# Designing a minibinder against a TerB family tellurite resistance protein

The target is a TerB family tellurite resistance protein.

Target sequence: MGARRAALLTMAKMALVDGTVSDDERAMLTPLLTRGETVEALIEEASGLKLADLVSRLDRYADRFFVALRAATMAKVDAHLDAREEALYAELVEALEILPADRDLIEQSVSALDAIDPPPMHPRIAQLFQSSSFT

Starting binder sequence: SEEIRERFKEILRELWRILREIEKRKGVSKRLIKFLRFAVLILLYKVVSGSKSDEELERKIREVSKMVKKVKKR

Modelled complex:
């Protein structure tokens, strides 16, 4: 399993937090797919995998960072709206060993998604972009 | 090409603006909208970085644009 597939399955695992995947969550996974992949097959595979096994496939820190960033966009729509997703996100961030400063950057980046104009690329994110195997 | 990449940026900025307007509507999933805004932002970063081919970027932009249009029509 490559790093891109592991990241995609991690996102599907996040969507499975309450045992089912909503139509909105299926729509969120769709743009991440490549040729020959389906949401249904992805969800089925993710349901049989442990989070720790998926995280172990993400050798590059940059890949771990972008998984955490994507997971945060799912979990942090409204503070405390879905406690299960917030708890799973916290577990994921610990398992990915995201550095404290990068955790703060992720929160800033999610908040910036509400901006009138798209935020410029943060220099730290630009550095991580160059190191990611799939982003 | 530089001209194609500037056009991609214009499209992505327009999608960002559309998503911000859609979010104001009643009954719209804020999670889906925020996720789509993130997808737009990541594509903007890819266009700026030059790390992906124009063909790959165009395909991804078309996919995200289709999803935005679907949500807009709700």

Every structure and binding outcome here is a computed prediction, and nothing has been measured.

## Trial 1: E63I

The replacement E63I, in helix 3 of the binder, is predicted to be harmless. The glutamate has no stable contact with the target, whereas the isoleucine rests against target P31. A nonpolar side chain is a reasonable partner for a proline ring, but this added contact brings no clear advantage. The starting sequence remains the best design so far.

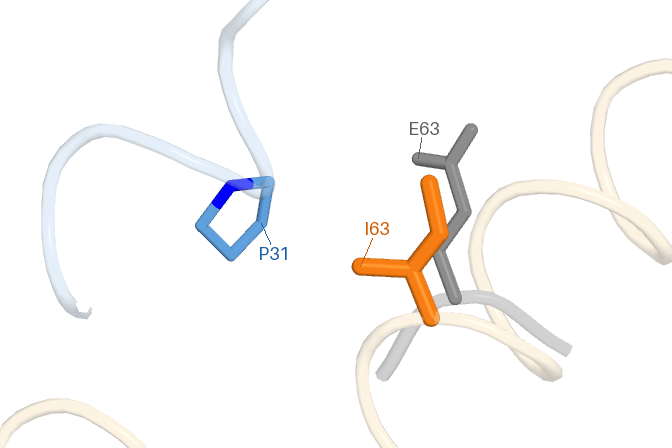
E63I beside target P31, with the old side chain in gray, the new one in orange and the target in blue. In every panel, a dashed line is a polar contact in that particular model; the description keeps to bonds found in a majority of the models.

## Trial 2: K60I

K60I, also in helix 3, is predicted to make little difference. Neither the lysine nor the isoleucine engages the target consistently, so the new hydrophobic surface finds no partner. Elsewhere, binder K34 stops leaning on target L113, at no evident cost. The replacement is not kept.

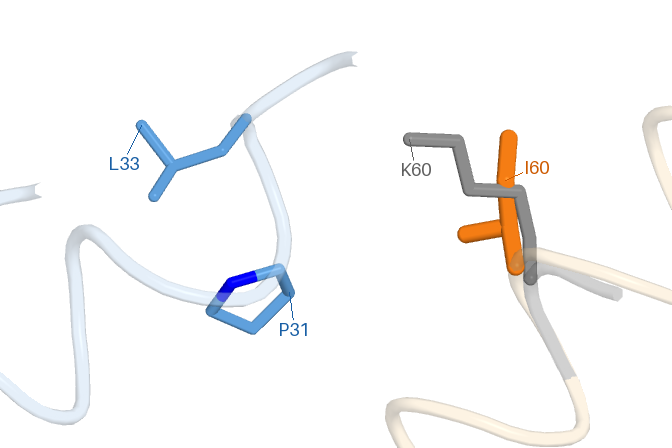
K60I, shown with target P31 and L33.

## Trial 3: R31H, K34L and L41V

Together, the helix 2 replacements R31H, K34L and L41V are predicted to be harmful. Binder R31 forms salt bridges with target E25 and E85; the histidine instead touches target M28 and M74 and hydrogen-bonds to the M74 backbone. Leucine at position 34 still meets target L113 but cannot reproduce the lysine's salt bridge to target D114. The shorter valine at position 41 keeps target P119 and loses P118.

Binder R37 and Y45 also lose hydrogen bonds to the target backbone. Removing positive charges that face acidic residues is a plausible cause, although the trial cannot assign the harm to one replacement. All three are discarded.

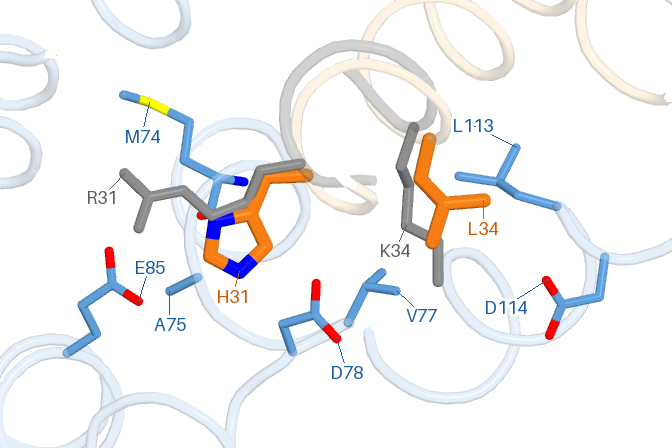
R31H and K34L among target M74, V77, E85, L113 and D114.

## Trial 4: F38A

Cutting back a helix 2 side chain with F38A is predicted to be harmless. The phenylalanine lies against target L69, R70, T73 and L113, while alanine reaches only T73 and L113. The contacts do not explain why losing the ring costs so little. A residue can look central in a model and still be replaceable. With no gain from the change, the binder keeps F38.

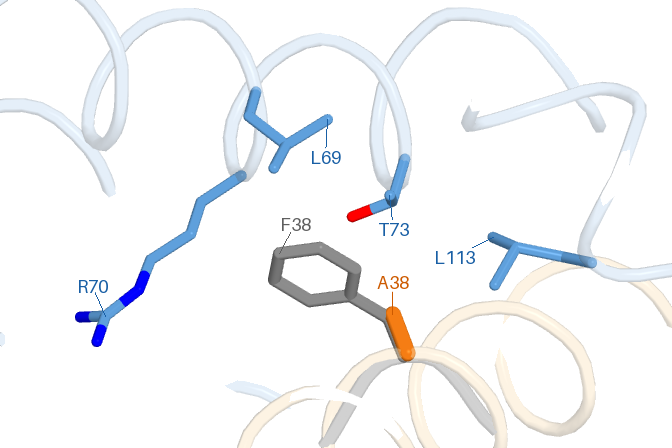
F38A facing target L69, R70, T73 and L113.

## Trial 5: S29G, Y45A and R74K

The combination of S29G, Y45A and R74K is predicted to be harmful. On helix 2, binder Y45 hydrogen-bonds to the backbone of target P119 and fits among target P120, M121, I125 and F129. Alanine retains only the M121 contact.

The other replacements lie in loops, and both affect target D24: glycine removes the serine's hydrogen bond to it, and lysine fails to maintain the arginine's salt bridge. Lost aromatic packing, lost polar contacts or both could account for the result. The best design so far is unchanged.

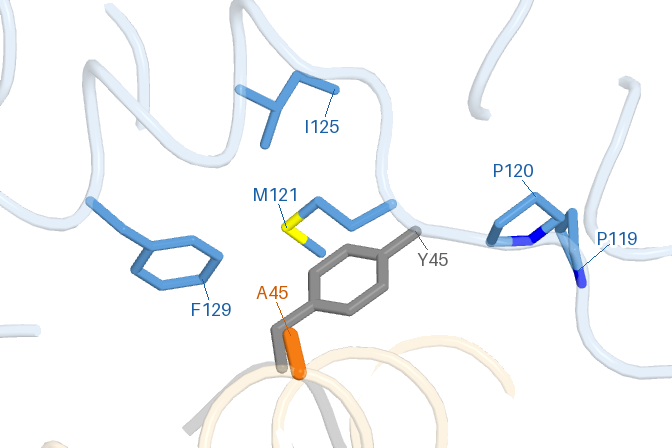
Y45A with target P119, P120, M121, I125 and F129.

## Trial 6: R13W, W16M and F35V

Making R13W, W16M and F35V at once is predicted to be very harmful. Binder W16, on helix 1, contacts target L113, D117, P118 and P119 and hydrogen-bonds to the backbone of target A115 and I116. Methionine, which lacks both the broad ring and its NH donor, keeps only P118. The new tryptophan at position 13 also reaches target P118, and valine at position 35 in helix 2 preserves the contact with target M28.

Binder L41, L44 and Y45 all lose contacts with target P118 or P119 as well. This suggests that W16 helps hold the target loop against helix 2, though its effect is not isolated here. The set is rejected.

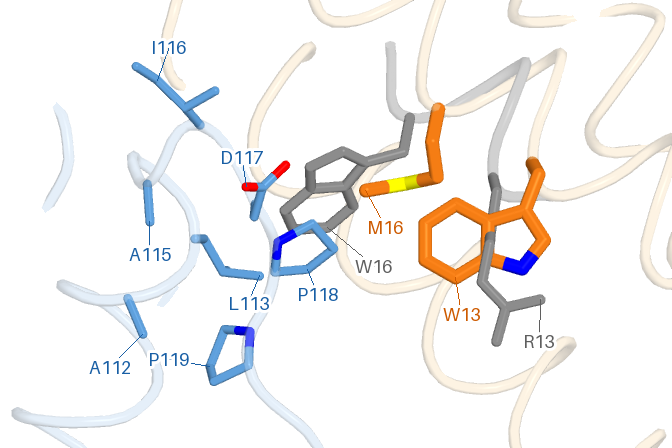
W16M and R13W beside target A112, L113 and the loop from A115 to P119.

## Trial 7: R20L, E23D and R74E

R20L, E23D and R74E are predicted to be harmless as a group. In helix 1, leucine at position 20 touches target I116 as the arginine does, and the shorter aspartate at position 23 avoids a close approach to the like charge of target D114. At the binder's C terminus, glutamate gives up the salt bridge to target D24.

Binder F35 gains contact with target P31, while binder L32 loses target D24. Gains and losses may cancel, or each may simply be small. None of the replacements is carried forward.

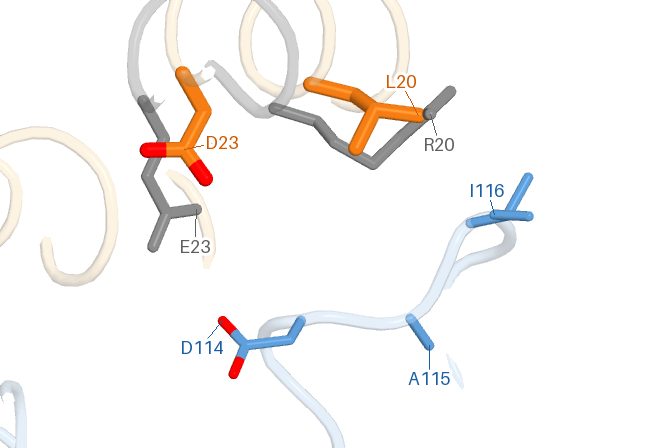
R20L and E23D near target D114, A115 and I116.

## Trial 8: M67F

For M67F in helix 3, the prediction is neutral. The flexible methionine spans target A27 and P31, whereas the more rigid phenylalanine meets only A27. Extra bulk adds no new partner here, and the lost proline contact appears to matter little. The methionine stays.

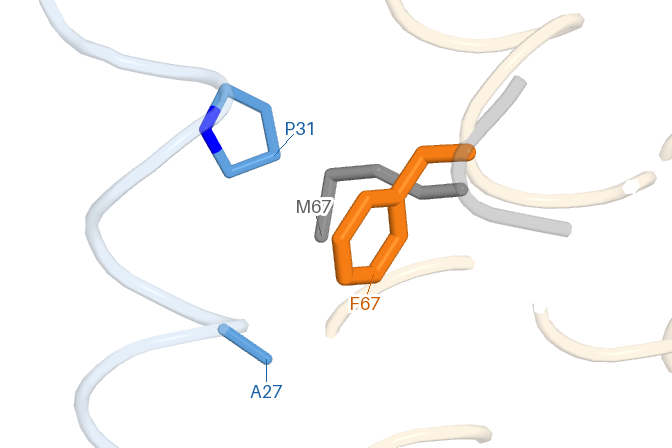
M67F next to target A27 and P31.

## Trial 9: W16A, K34R and F35L

A trial combining W16A, K34R and F35L is predicted to be severely harmful. Alanine at position 16 keeps none of the tryptophan's contacts, and binder L41 and Y45 again lose their hold on target P119.

The other positions gain partners. Arginine at 34 leaves target L113 but retains the salt bridge to target D114, touches V77 and hydrogen-bonds to the V110 backbone. Leucine at 35 reaches target M74 as well as M28. As in trial 6, losing the tryptophan is the likeliest cause, but both trials also alter binder F35. These replacements are dropped.

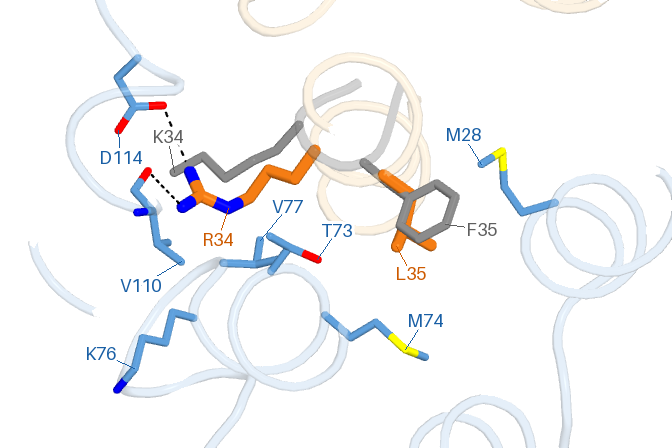
K34R and F35L with target M28, M74, V77, V110 and D114.

## Trial 10: S49R

Near the end of helix 2, S49R is predicted to be harmless. The serine only grazes target Q130, and the longer arginine lies along target M121. Its charge finds no salt-bridge partner, which may be why the extra reach earns nothing. The starting sequence is still the best design so far.

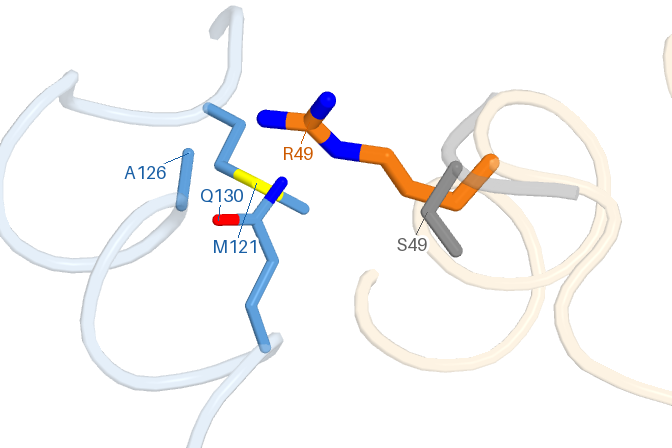
S49R near target M121, A126 and Q130.

## Trial 11: L32R

Near the start of helix 2, L32R is predicted to be helpful. The leucine sits against target D24 and A27, placing a nonpolar group beside an acid. Arginine preserves both contacts, forms a salt bridge with target D24 and hydrogen-bonds to the backbone of target D23. Binder F35 also comes into contact with target D24.

Arginine probably suits this site because its hydrocarbon stem can still pack while its charged tip complements the acidic surface. The design with L32R becomes the best design so far.

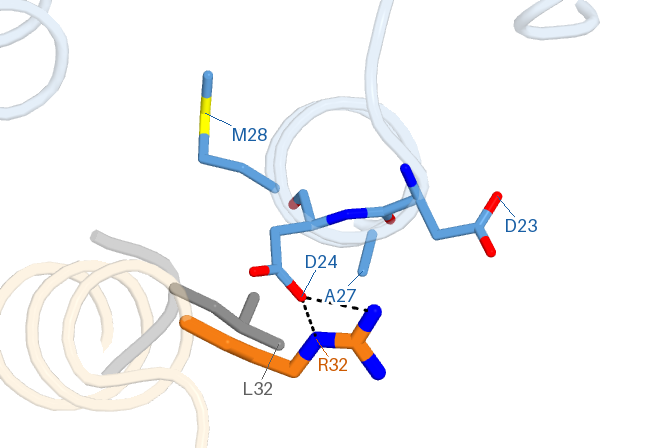
L32R facing target D23, D24, A27 and M28.

## Trial 12: Y45W

Exchanging one aromatic residue for another with Y45W is predicted to be harmless. Like the tyrosine, tryptophan hydrogen-bonds to the backbone of target P119 and contacts target M121, I125 and F129. It gives up the interactions with target P120, and binder I42 loses target F129. Either ring, each bearing a hydrogen-bond donor, seems adequate here. The replacement is not adopted in this trial.

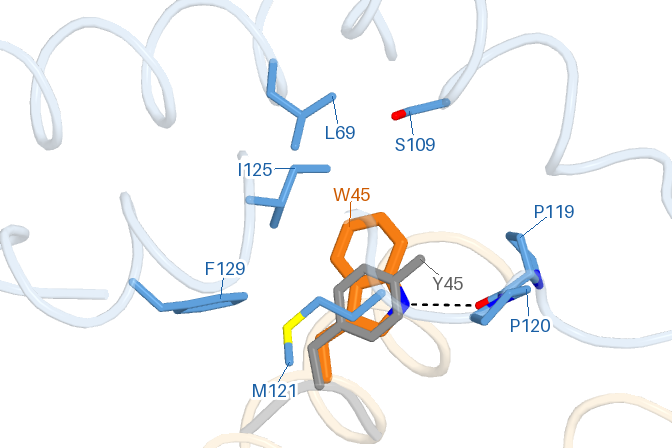
Y45W among target P119, P120, M121, I125 and F129.

## Trial 13: A39H, Y45W and S49A

The helix 2 replacements A39H, Y45W and S49A are together predicted to be helpful. Alanine at position 39 has no lasting contact, but histidine reaches target M28 and P31 and hydrogen-bonds to the backbone of target A27 and M28. Tryptophan at 45 covers the same residues as the tyrosine, keeping the hydrogen bond to target P119 but not that to P120. Alanine at 49 settles against target M121 and F129, where serine only skims M121.

Since Y45W alone is neutral, the gain probably involves the histidine's reach, the alanine's better match to nonpolar neighbors, or cooperation among the replacements. All three join L32R in the best design so far.

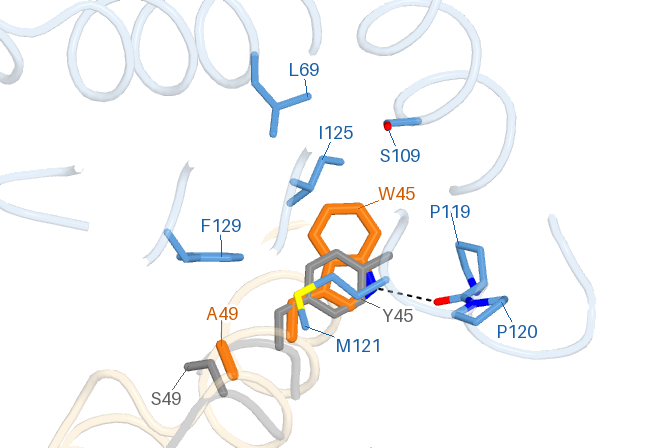
Y45W and S49A with target P119, P120, M121, I125 and F129.

## Trial 14: R31H

On its own, R31H is predicted to be harmful. In the best design so far, this helix 2 arginine forms salt bridges with target E25, D78 and E85 and hydrogen-bonds to the backbone of target M74. Histidine touches target D24, V77 and D78 but makes none of those polar interactions.

Shorter and mostly uncharged at neutral pH, histidine appears poorly matched to this acidic cluster, which may also explain part of the harm in trial 3. The arginine is retained.

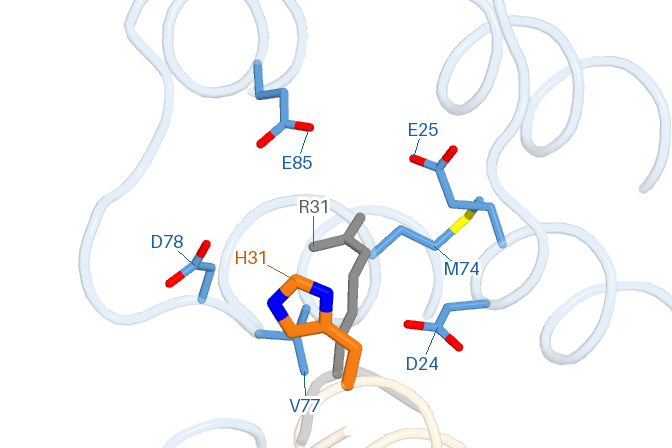
R31H surrounded by target D24, E25, M74, V77, D78 and E85.

## Trial 15: W16Q

The single replacement W16Q in helix 1 is predicted to be very harmful. Glutamine merely brushes target P118, losing the tryptophan's broad contact with target L113 and the following loop, along with the hydrogen bonds to the A115 and I116 backbone.

Glutamine can donate hydrogen bonds, so a donor alone is evidently insufficient. The large, flat indole probably both fills the site and positions its NH. This trial isolates position 16 and supports the reading of trials 6 and 9. The binder keeps W16.

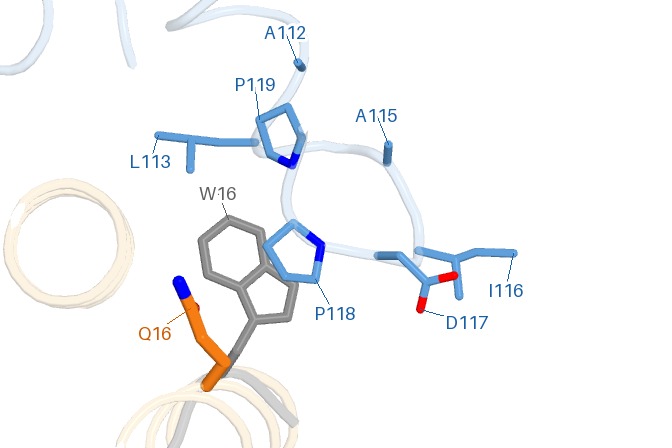
W16Q against target A112, L113 and the loop from A115 to P119.

## Trial 16: E23D

Tested alone, E23D in helix 1 is predicted to be harmless. The glutamate lies close to target D114, another negative charge, while aspartate makes no regular contact. Separating like charges sounds useful, but the neutral result suggests that any repulsion here is weak. The glutamate remains.

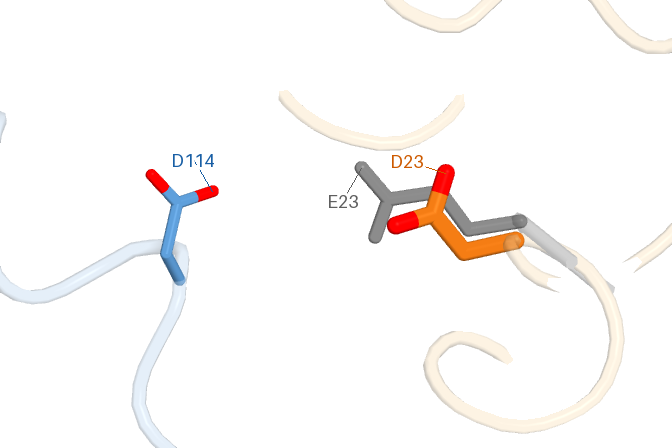
E23D and target D114.

## Trial 17: R20N

R20N, in the same helix, is predicted to be helpful. The arginine rests on target I116, whereas asparagine hydrogen-bonds to that residue's backbone. A short amide may suit this loop better than packing alone, which is all that arginine or the leucine of trial 7 supplies.

Other shifts could contribute: binder K34 gains a hydrogen bond to the backbone of target V77, and binder H39 reaches target L32, although binder W16 loses target P119. R20N is carried into the best design so far.

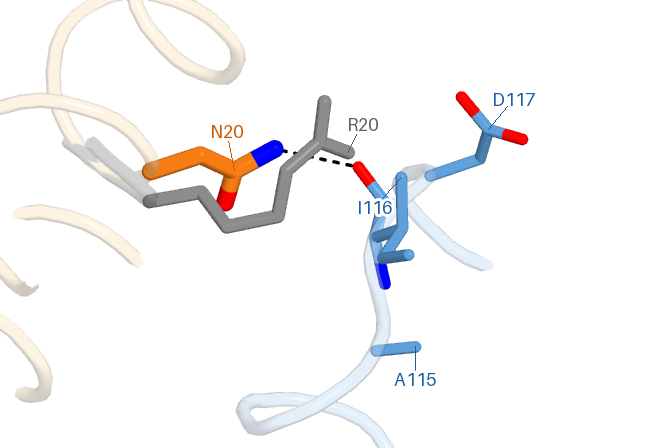
R20N alongside target A115, I116 and D117.

## Trial 18: V48L

Little change is predicted for V48L in helix 2. Valine sits against target M121, while leucine, despite being larger, makes only glancing contact. Binder K52 also loses its hydrogen bond to the backbone of target F134. Neither interaction seems decisive, and the valine is left in place.

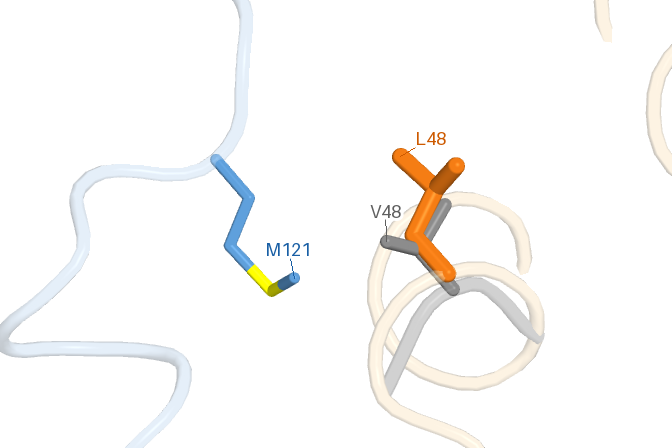
V48L beside target M121.

## Trial 19: S29G, F35T and K46R

Applied together, S29G, F35T and K46R are predicted to be harmful. Glycine removes the loop serine's hydrogen bond to target D24. On helix 2, binder F35 spans target D24, M28, T73, M74 and V77, whereas the small, polar threonine meets only target A27 and M28. Arginine at position 46 keeps the lysine's contacts with target F129 and T135 and adds a hydrogen bond to the T135 backbone, but it brings positive charge close to target R70.

Losing the phenyl ring from a largely nonpolar patch is a plausible cause, though the other replacements may share responsibility. None is kept.

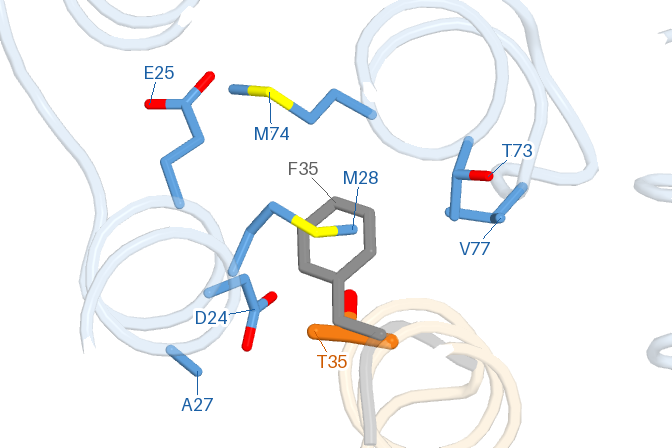
F35T with target D24, A27, M28, T73, M74 and V77.

## The final design and what the predictions favor

The best design overall carries R20N, L32R, A39H, Y45W and S49A. It is predicted to be far better than the starting design, and its interface is modelled with confidence.

Final binder sequence: SEEIRERFKEILRELWRILNEIEKRKGVSKRRIKFLRFHVLILLWKVVAGSKSDEELERKIREVSKMVKKVKKR

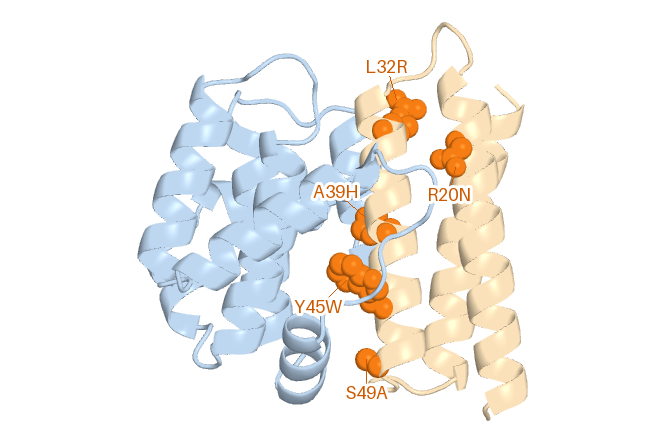
The final complex, with the target in pale blue, the binder in pale orange and the side chains that differ from the start as orange spheres.

Above all, the predictions favor tryptophan at binder position 16, lying against the target loop that follows L113 and hydrogen-bonding to its backbone. Every design without it fares far worse. One helical turn away, they favor asparagine at position 20, which bonds to the same loop.

Opposite the target's acidic surface, they favor long, positively charged side chains: arginine at binder position 31 for target E25 and E85, and arginine at 32 for target D24. Single replacements support both preferences.

Further along helix 2, the favored pattern is phenylalanine at 35, histidine at 39 against target M28 and P31, tyrosine or tryptophan at 45, and alanine at 49 beside target M121 and F129. This evidence comes mostly from combined replacements, so each residue's share is less certain.

The predictions argue against shrinking binder W16 or exchanging R31 for histidine and, more tentatively, against removing the rings at 35 and 45 or the positive charge at 34. They give no clear reward for the hydrophobic replacements tried at 48, 60, 63 and 67, or for easing the like-charge contact at 23. Predicted binding to this target appears to depend on well-placed aromatic rings, hydrogen bonds to its exposed backbone and arginines that reach its acidic residues.